# Substitutions in a nanobody against a Photobacterium DUF4426 protein

A glutamate on one of the target's strands meets all three CDR loops of the starting nanobody. The target is a DUF4426 domain-containing protein from an unclassified Photobacterium, and the site spans strands, a helical stretch and nearby loops. All structures and effects on binding described here are computed, not measured.

Target sequence: MKQLLVALIVLCSMSFPVSAEQLKNIGELEVHYSTFPSTFLTPDVAKTYRIQRSRYSALINVTVLDTSAEGKPAVAALVKGTARNLIGNQKDLNFREIREGDAIYYIAELTHANEERFRFNIDVSRQSTNGNIQFEQTYFSE

Starting nanobody: DVQLQESGGGLVQAGGSLRLSCAASGSLDSFAAVGWWRQAPGKEREFVARIFLNVITTLADSVKGRFTISIDSAENTLALQMNRLKPEDTAVYYCFASLGTEYWGQGTQVTVSS

Folding the sequences together gives this model.
Amino acid sequence: MKQLLVALIVLCSMSFPVSAEQLKNIGELEVHYSTFPSTFLTPDVAKTYRIQRSRYSALINVTVLDTSAEGKPAVAALVKGTARNLIGNQKDLNFREIREGDAIYYIAELTHANEERFRFNIDVSRQSTNGNIQFEQTYFSE
Amino acid sequence: DVQLQESGGGLVQAGGSLRLSCAASGSLDSFAAVGWWRQAPGKEREFVARIFLNVITTLADSVKGRFTISIDSAENTLALQMNRLKPEDTAVYYCFASLGTEYWGQGTQVTVSS
């Protein structure tokens, strides 16, 4: 009983880890995306980027690479999206651009309840290339 | 001021492995990015691997599948595990850390003989 409860608690905390990075090709763009708890940031990093650390918030990362250029460099893109829960409530994703050296990251914050599942719809565009990413994620606050 | 010190470089035969370590005078968790770059003789410094926001890992295509980057929080060290080394991996490897400002180590030589 106690070991099963401990295993369940550990499993639940590990079941809200960084989602495996996903990749989608959109024309010449290689788009990587992932999501993880906002509490994975240290307080200093969260303060620097003005991100609220909370067990009720997660981050969504999008990175756009140009496969038509040598070395697949990161490129700036327009990244917009929504997250819709199972009841149909929709939240807009406000992606901010964070540059680190040559890397470019698009980070959005998403508030969530425990065991809340969202369907994501994220548009990525650059110059004449446009595409869409869809995925689902359940978030836990415990 | 942040100081970074690399170790673990050396001479290895092609197909071998090395593990580089980078010690920091401050907490590595306090940086937005930590990683490795390398510079071969006569070439520009090139990106090898990075961890962003403690979780977003990126490796250069030339090392993907062979190299692994990790942080040991208990030892406060950044590691680069390099497997199946090739002569073209020969370079000086630099540790870096960044939170707006970039900090670089002095570098450690890796030489891969054929």

Numbering is sequential along each chain and follows no antibody scheme. Each mutant is made from the running best and compared with it.

## Asp29Ser

Binder Asp29, in CDR1, rests against target Thr42 and hydrogen-bonds to it through the backbone. Serine is predicted to be harmless but no help, and is not kept. The packing goes while the hydrogen bond stays, which suggests that the aspartate side chain adds little.

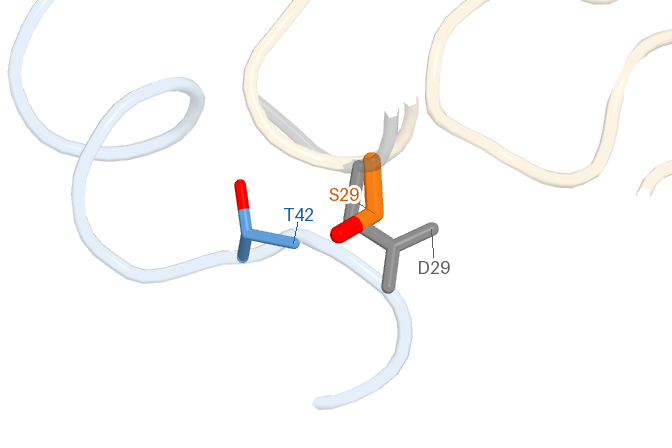
Asp29Ser beside target Thr42, with the old side chain in gray, the new one in orange and the target in blue. The close-ups each come from a single predicted structure, whose polar contacts are dashed; the text goes by what most predictions agree on, which may be fewer bonds.

## Leu99Ile

In CDR3, binder Leu99 lies against Thr48 on a target helix. The isoleucine mutant scores level with the running best, so leucine stays. Ile99 touches target Asp44, Val45 and Thr48, while binder Val55 loses target Val18. Either aliphatic shape appears to serve here.

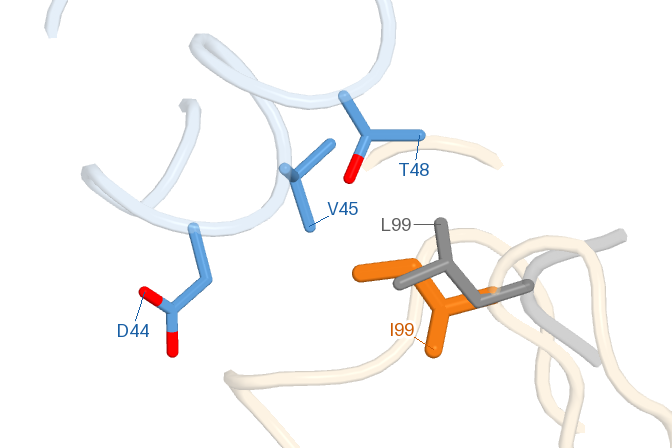
Leu99Ile with target Asp44, Val45 and Thr48.

## Ile56Tyr

Binder Ile56, in CDR2, sits on the target's strand residues Phe36 and Asn61. With tyrosine, the nanobody is predicted to bind more weakly. Tyr56 meets target Glu21 instead, and although some contacts form elsewhere, binder Leu53 leaves target Tyr49 and binder Asn54 loses its hydrogen bond to the target's Phe40 backbone. The ring probably fits poorly in isoleucine's place and shifts the loop.

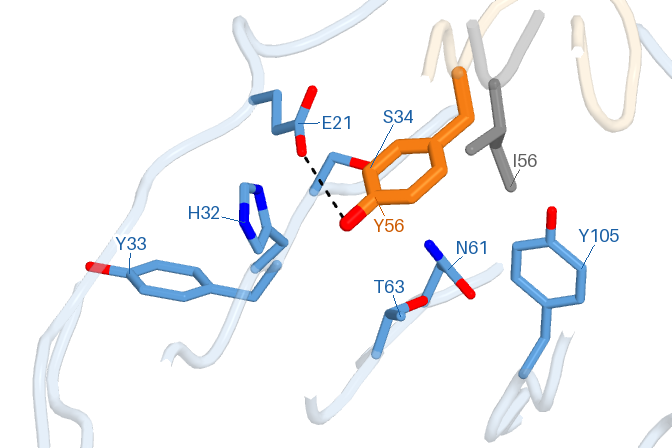
Ile56Tyr among target residues including Glu21, Ser34, Asn61 and Tyr105.

## Ser98Pro

Ser98 in the binder's CDR3 hydrogen-bonds to target Glu100, the glutamate where the loops meet. Proline is predicted to be very harmful. No reliable placement on the target emerges for this mutant. Proline cannot donate a hydrogen bond and also restricts the backbone, and either could be responsible.

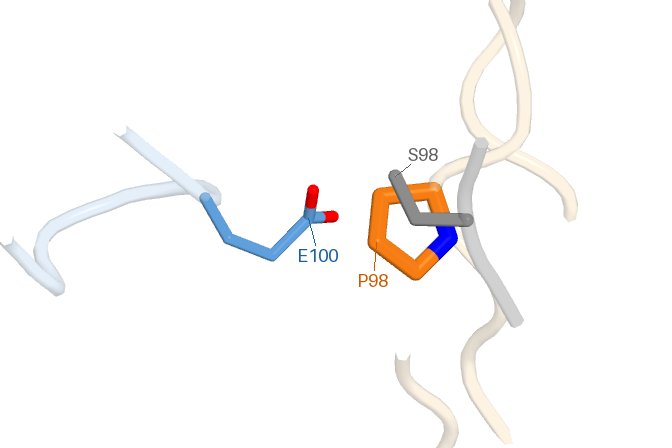
Ser98Pro near target Glu100, with the mutant laid onto the earlier design's pose.

## Phe52Asn

The ring of binder Phe52, in CDR2, lies across target Ile98, Glu100 and Tyr105. The asparagine mutant is expected to be a weaker binder. Asn52 keeps only Tyr105, to which it hydrogen-bonds, while binder Arg50 loses its own bond to that tyrosine. New bonds from the CDR3 backbone to target Glu100 apparently do not make up for the missing hydrophobic side chain.

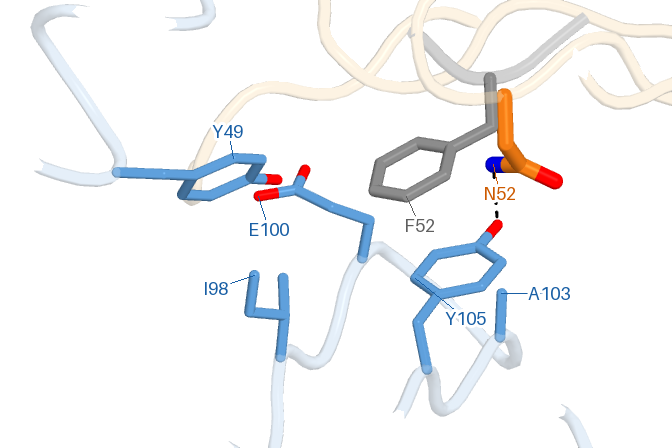
Phe52Asn with target Tyr49, Ile98, Glu100, Ala103 and Tyr105.

## Arg50Thr

Binder Arg50 extends from CDR2 to hydrogen-bond with target Tyr105. The threonine mutant scores far below the running best. Its modelled complex is too uncertain to interpret. Threonine gives up arginine's reach and its positive charge near an acidic part of the target, so the cost may involve more than the hydrogen bond.

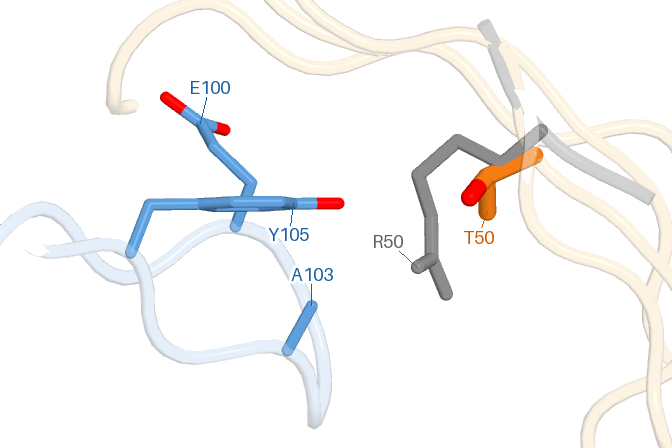
Arg50Thr with target Glu100, Ala103 and Tyr105.

## Ala33His

The small Ala33 of the binder's CDR1 touches target Glu100. Histidine here is predicted to weaken binding. His33 still meets the glutamate, but binder Phe52 no longer does, suggesting that the larger side chain crowds its neighbour.

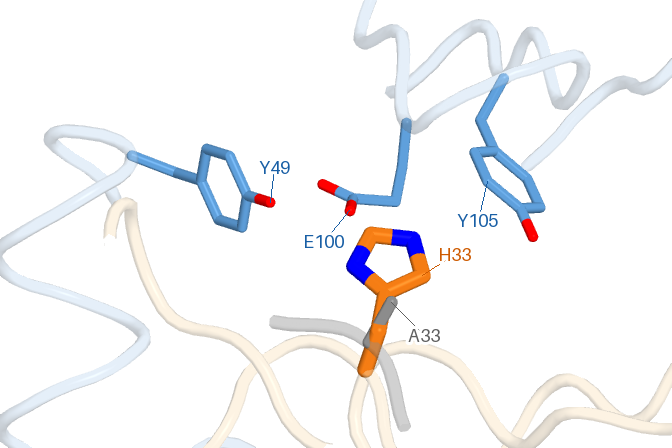
Ala33His with target Tyr49, Glu100 and Tyr105.

## Phe52Leu

Leucine replaces the binder ring that covers target Ile98, Glu100 and Tyr105. Predicted binding is essentially unchanged, and phenylalanine is retained. Leu52 touches only Tyr105. Binder Arg50 and Asn54 lose their hydrogen bonds, while binder Ser30 gains one to target Asp44. Set beside the asparagine result, this suggests that hydrophobic character matters more than aromaticity at position 52.

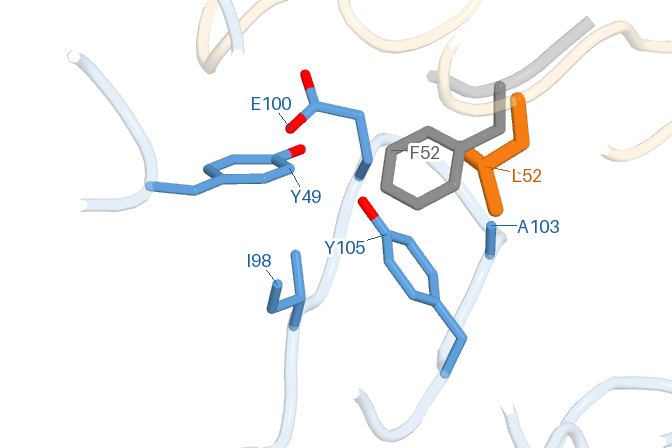
Phe52Leu with target Tyr49, Ile98, Glu100, Ala103 and Tyr105.

## Ser98Asn

Binder Ser98, a hydrogen-bond partner of target Glu100, becomes asparagine. The mutant scores about the same as the running best and is set aside. Asn98 bonds to the glutamate and rests against it, consistent with a need for a small donor here. The bond from binder Arg50 to target Tyr105 again disappears without a net cost, so it is unlikely to be arginine's whole contribution.

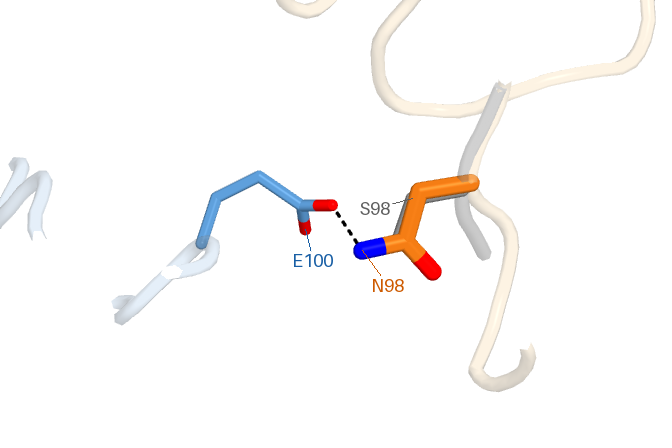
Ser98Asn beside target Glu100.

## Ile56Thr

Threonine takes the place of binder Ile56, which contacts target Phe36 and Asn61. This mutant is expected to be a much weaker binder. It has no dependable modelled position on the target. Threonine is branched like isoleucine but smaller and polar, so it plausibly covers Phe36 poorly.

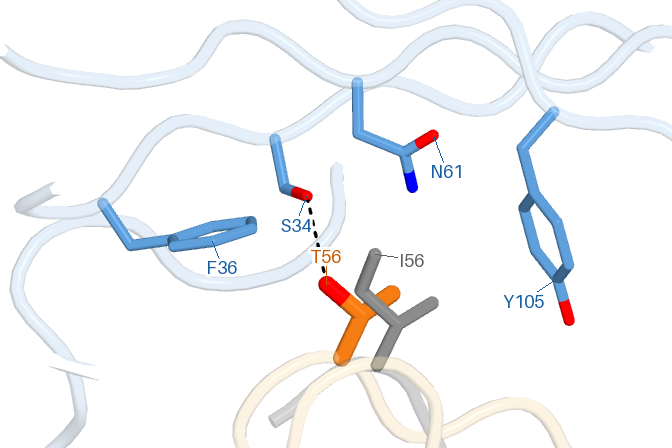
Ile56Thr with target Ser34, Phe36, Asn61 and Tyr105.

## Asp29Gln

Binder Asp29, with its packing and backbone hydrogen bond to target Thr42, becomes glutamine. The substitution is predicted to strengthen binding, and this mutant becomes the running best. Gln29 keeps only the backbone bond, and binder Leu53 loses contact with target Leu41. These contacts do not explain the gain. Nor does removal of the negative charge alone, since serine also removes it.

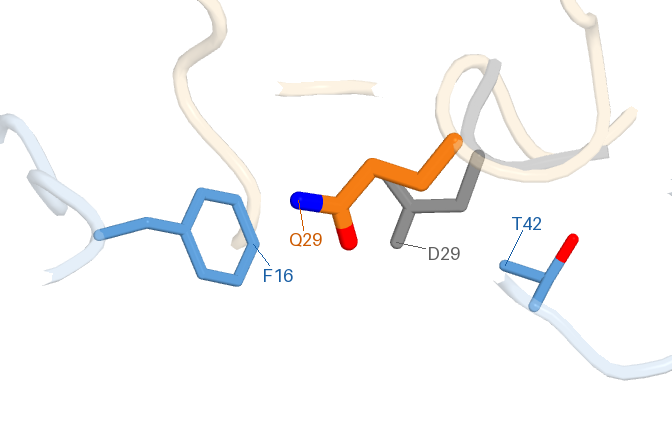
Asp29Gln with target Phe16 and Thr42, the old binder laid onto the new pose.

## Ile56Thr again

In the design carrying Gln29, binder Ile56 touches target Tyr105 as well as Phe36 and Asn61. Threonine is once more predicted to be very harmful. The complex is again unreliable, and the same result in both backgrounds supports a need for hydrophobic bulk of about isoleucine's size.

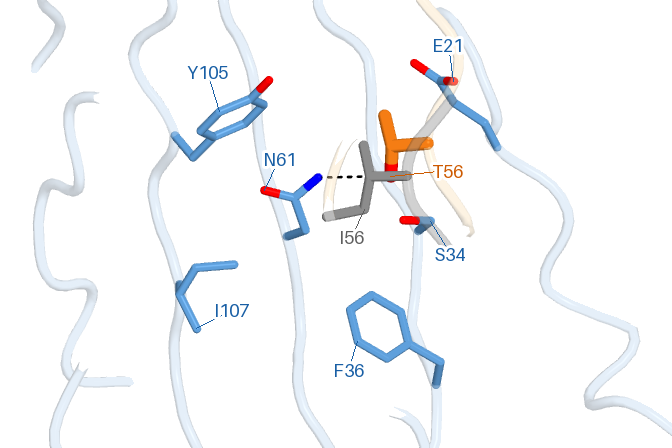
Ile56Thr among target residues including Phe36, Asn61, Tyr105 and Ile107.

## Phe31Arg

Binder Phe31, in CDR1, only grazes target Val45. The arginine mutant scores below the running best. Arg31 makes the same marginal contact, so the interface offers no clear cause. The ring may help to hold CDR1 in shape.

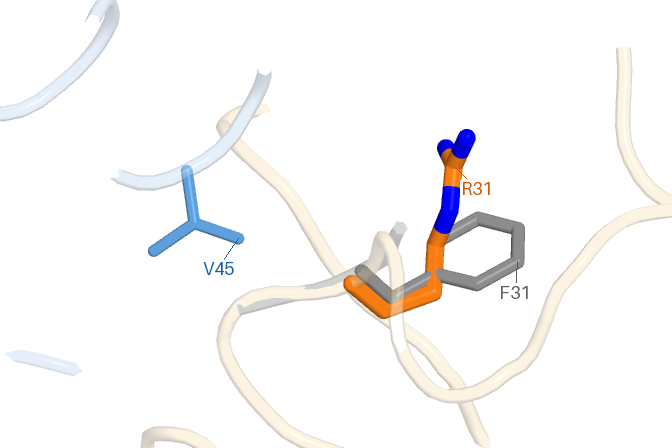
Phe31Arg near target Val45.

## Phe31Tyr

Tyrosine adds a hydroxyl to binder Phe31, whose ring brushes target Val45. The substitution is predicted to be harmless, with no gain to carry forward. Tyr31 hardly reaches the valine either. Its tolerance fits the idea that this position favors an aromatic ring for the loop's own sake.

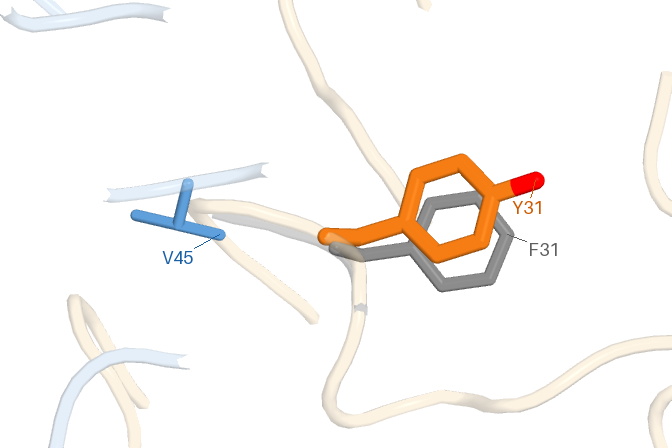
Phe31Tyr near target Val45.

## Leu53Phe

In the running best, Leu53 of CDR2 leans on target Tyr49. With phenylalanine, the nanobody is predicted to bind more tightly, and the substitution is kept alongside Gln29. Phe53 contacts target Leu41, Val45, Tyr49 and Ile51 in and around the helical stretch, and Phe36, Leu59, Ile98 and Ile107 on the strands. These side chains outline a hydrophobic pocket, which the larger ring probably fills more completely than leucine does.

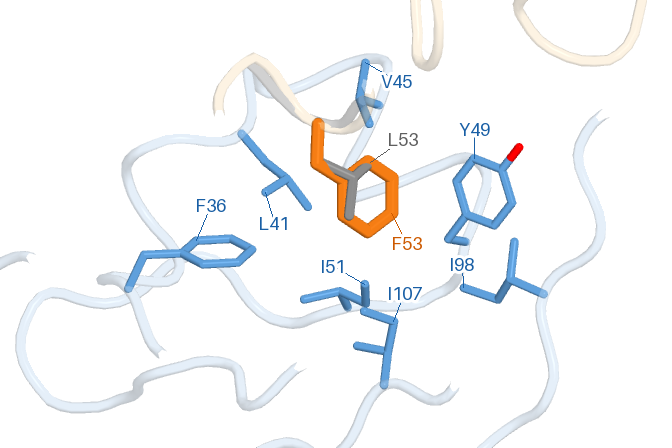
Leu53Phe with target Phe36, Leu41, Val45, Tyr49, Ile51, Ile98 and Ile107.

## Phe96Lys

Binder Phe96, in CDR3, makes only glancing contact with target Glu100. Lysine is predicted to be helpful and joins Gln29 and Phe53 in the running best. Lys96 forms a salt bridge with the glutamate. The likely benefit is that a flexible, positive side chain complements a carboxylate to which the ring offers little.

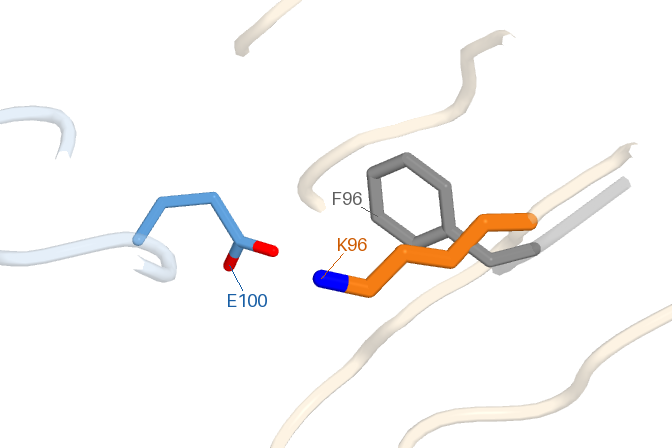
Phe96Lys beside target Glu100.

## Ser30Tyr

Ser30 of the binder's CDR1 lies at the fringe of target Thr42, Asp44 and Val45. Tyrosine is predicted to weaken binding, so serine stays. Tyr30 settles against Asp44, and covering that charged group with a bulky ring may cost more in lost hydration than the contact returns.

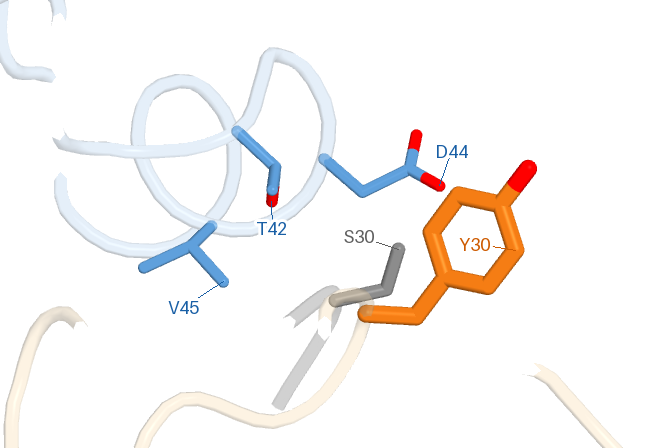
Ser30Tyr with target Thr42, Asp44 and Val45.

## The resulting design

The overall best is Asp29Gln+Leu53Phe+Phe96Lys. It scores far above the starting nanobody, and its interface is predicted with confidence.

Final sequence: DVQLQESGGGLVQAGGSLRLSCAASGSLQSFAAVGWWRQAPGKEREFVARIFFNVITTLADSVKGRFTISIDSAENTLALQMNRLKPEDTAVYYCKASLGTEYWGQGTQVTVSS

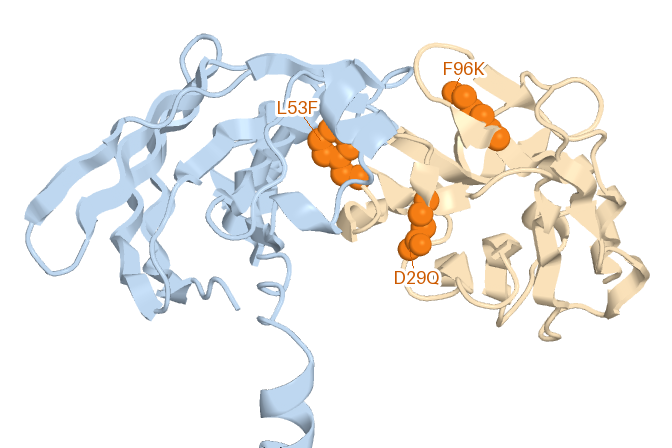
The whole final complex, with the target in pale blue, the binder in pale orange and the side chains of Asp29Gln+Leu53Phe+Phe96Lys as orange spheres.

## What this target wants from a binder

The predictions favor a hydrophobic CDR2 with each side chain sized to its place. Binder position 53 does better with phenylalanine than leucine in the pocket between the target's helical stretch and strands. Position 56 favors isoleucine over target Phe36, and position 52 accepts phenylalanine or leucine against target Tyr105. Arginine is favored at binder position 50, although its hydrogen bond appears dispensable.

Around target Glu100, the predictions favor a positive charge at binder position 96, a small hydrogen-bond donor at 98 and a compact residue at 33. In CDR1 they also favor glutamine at 29 and an aromatic ring at 31, for reasons the contacts leave open.

The substitutions predicted to be most harmful are threonine at binder position 50 or 56 and proline at 98. The predictions also argue against asparagine at 52, arginine at 31 and bulky rings at 30, 33 or 56.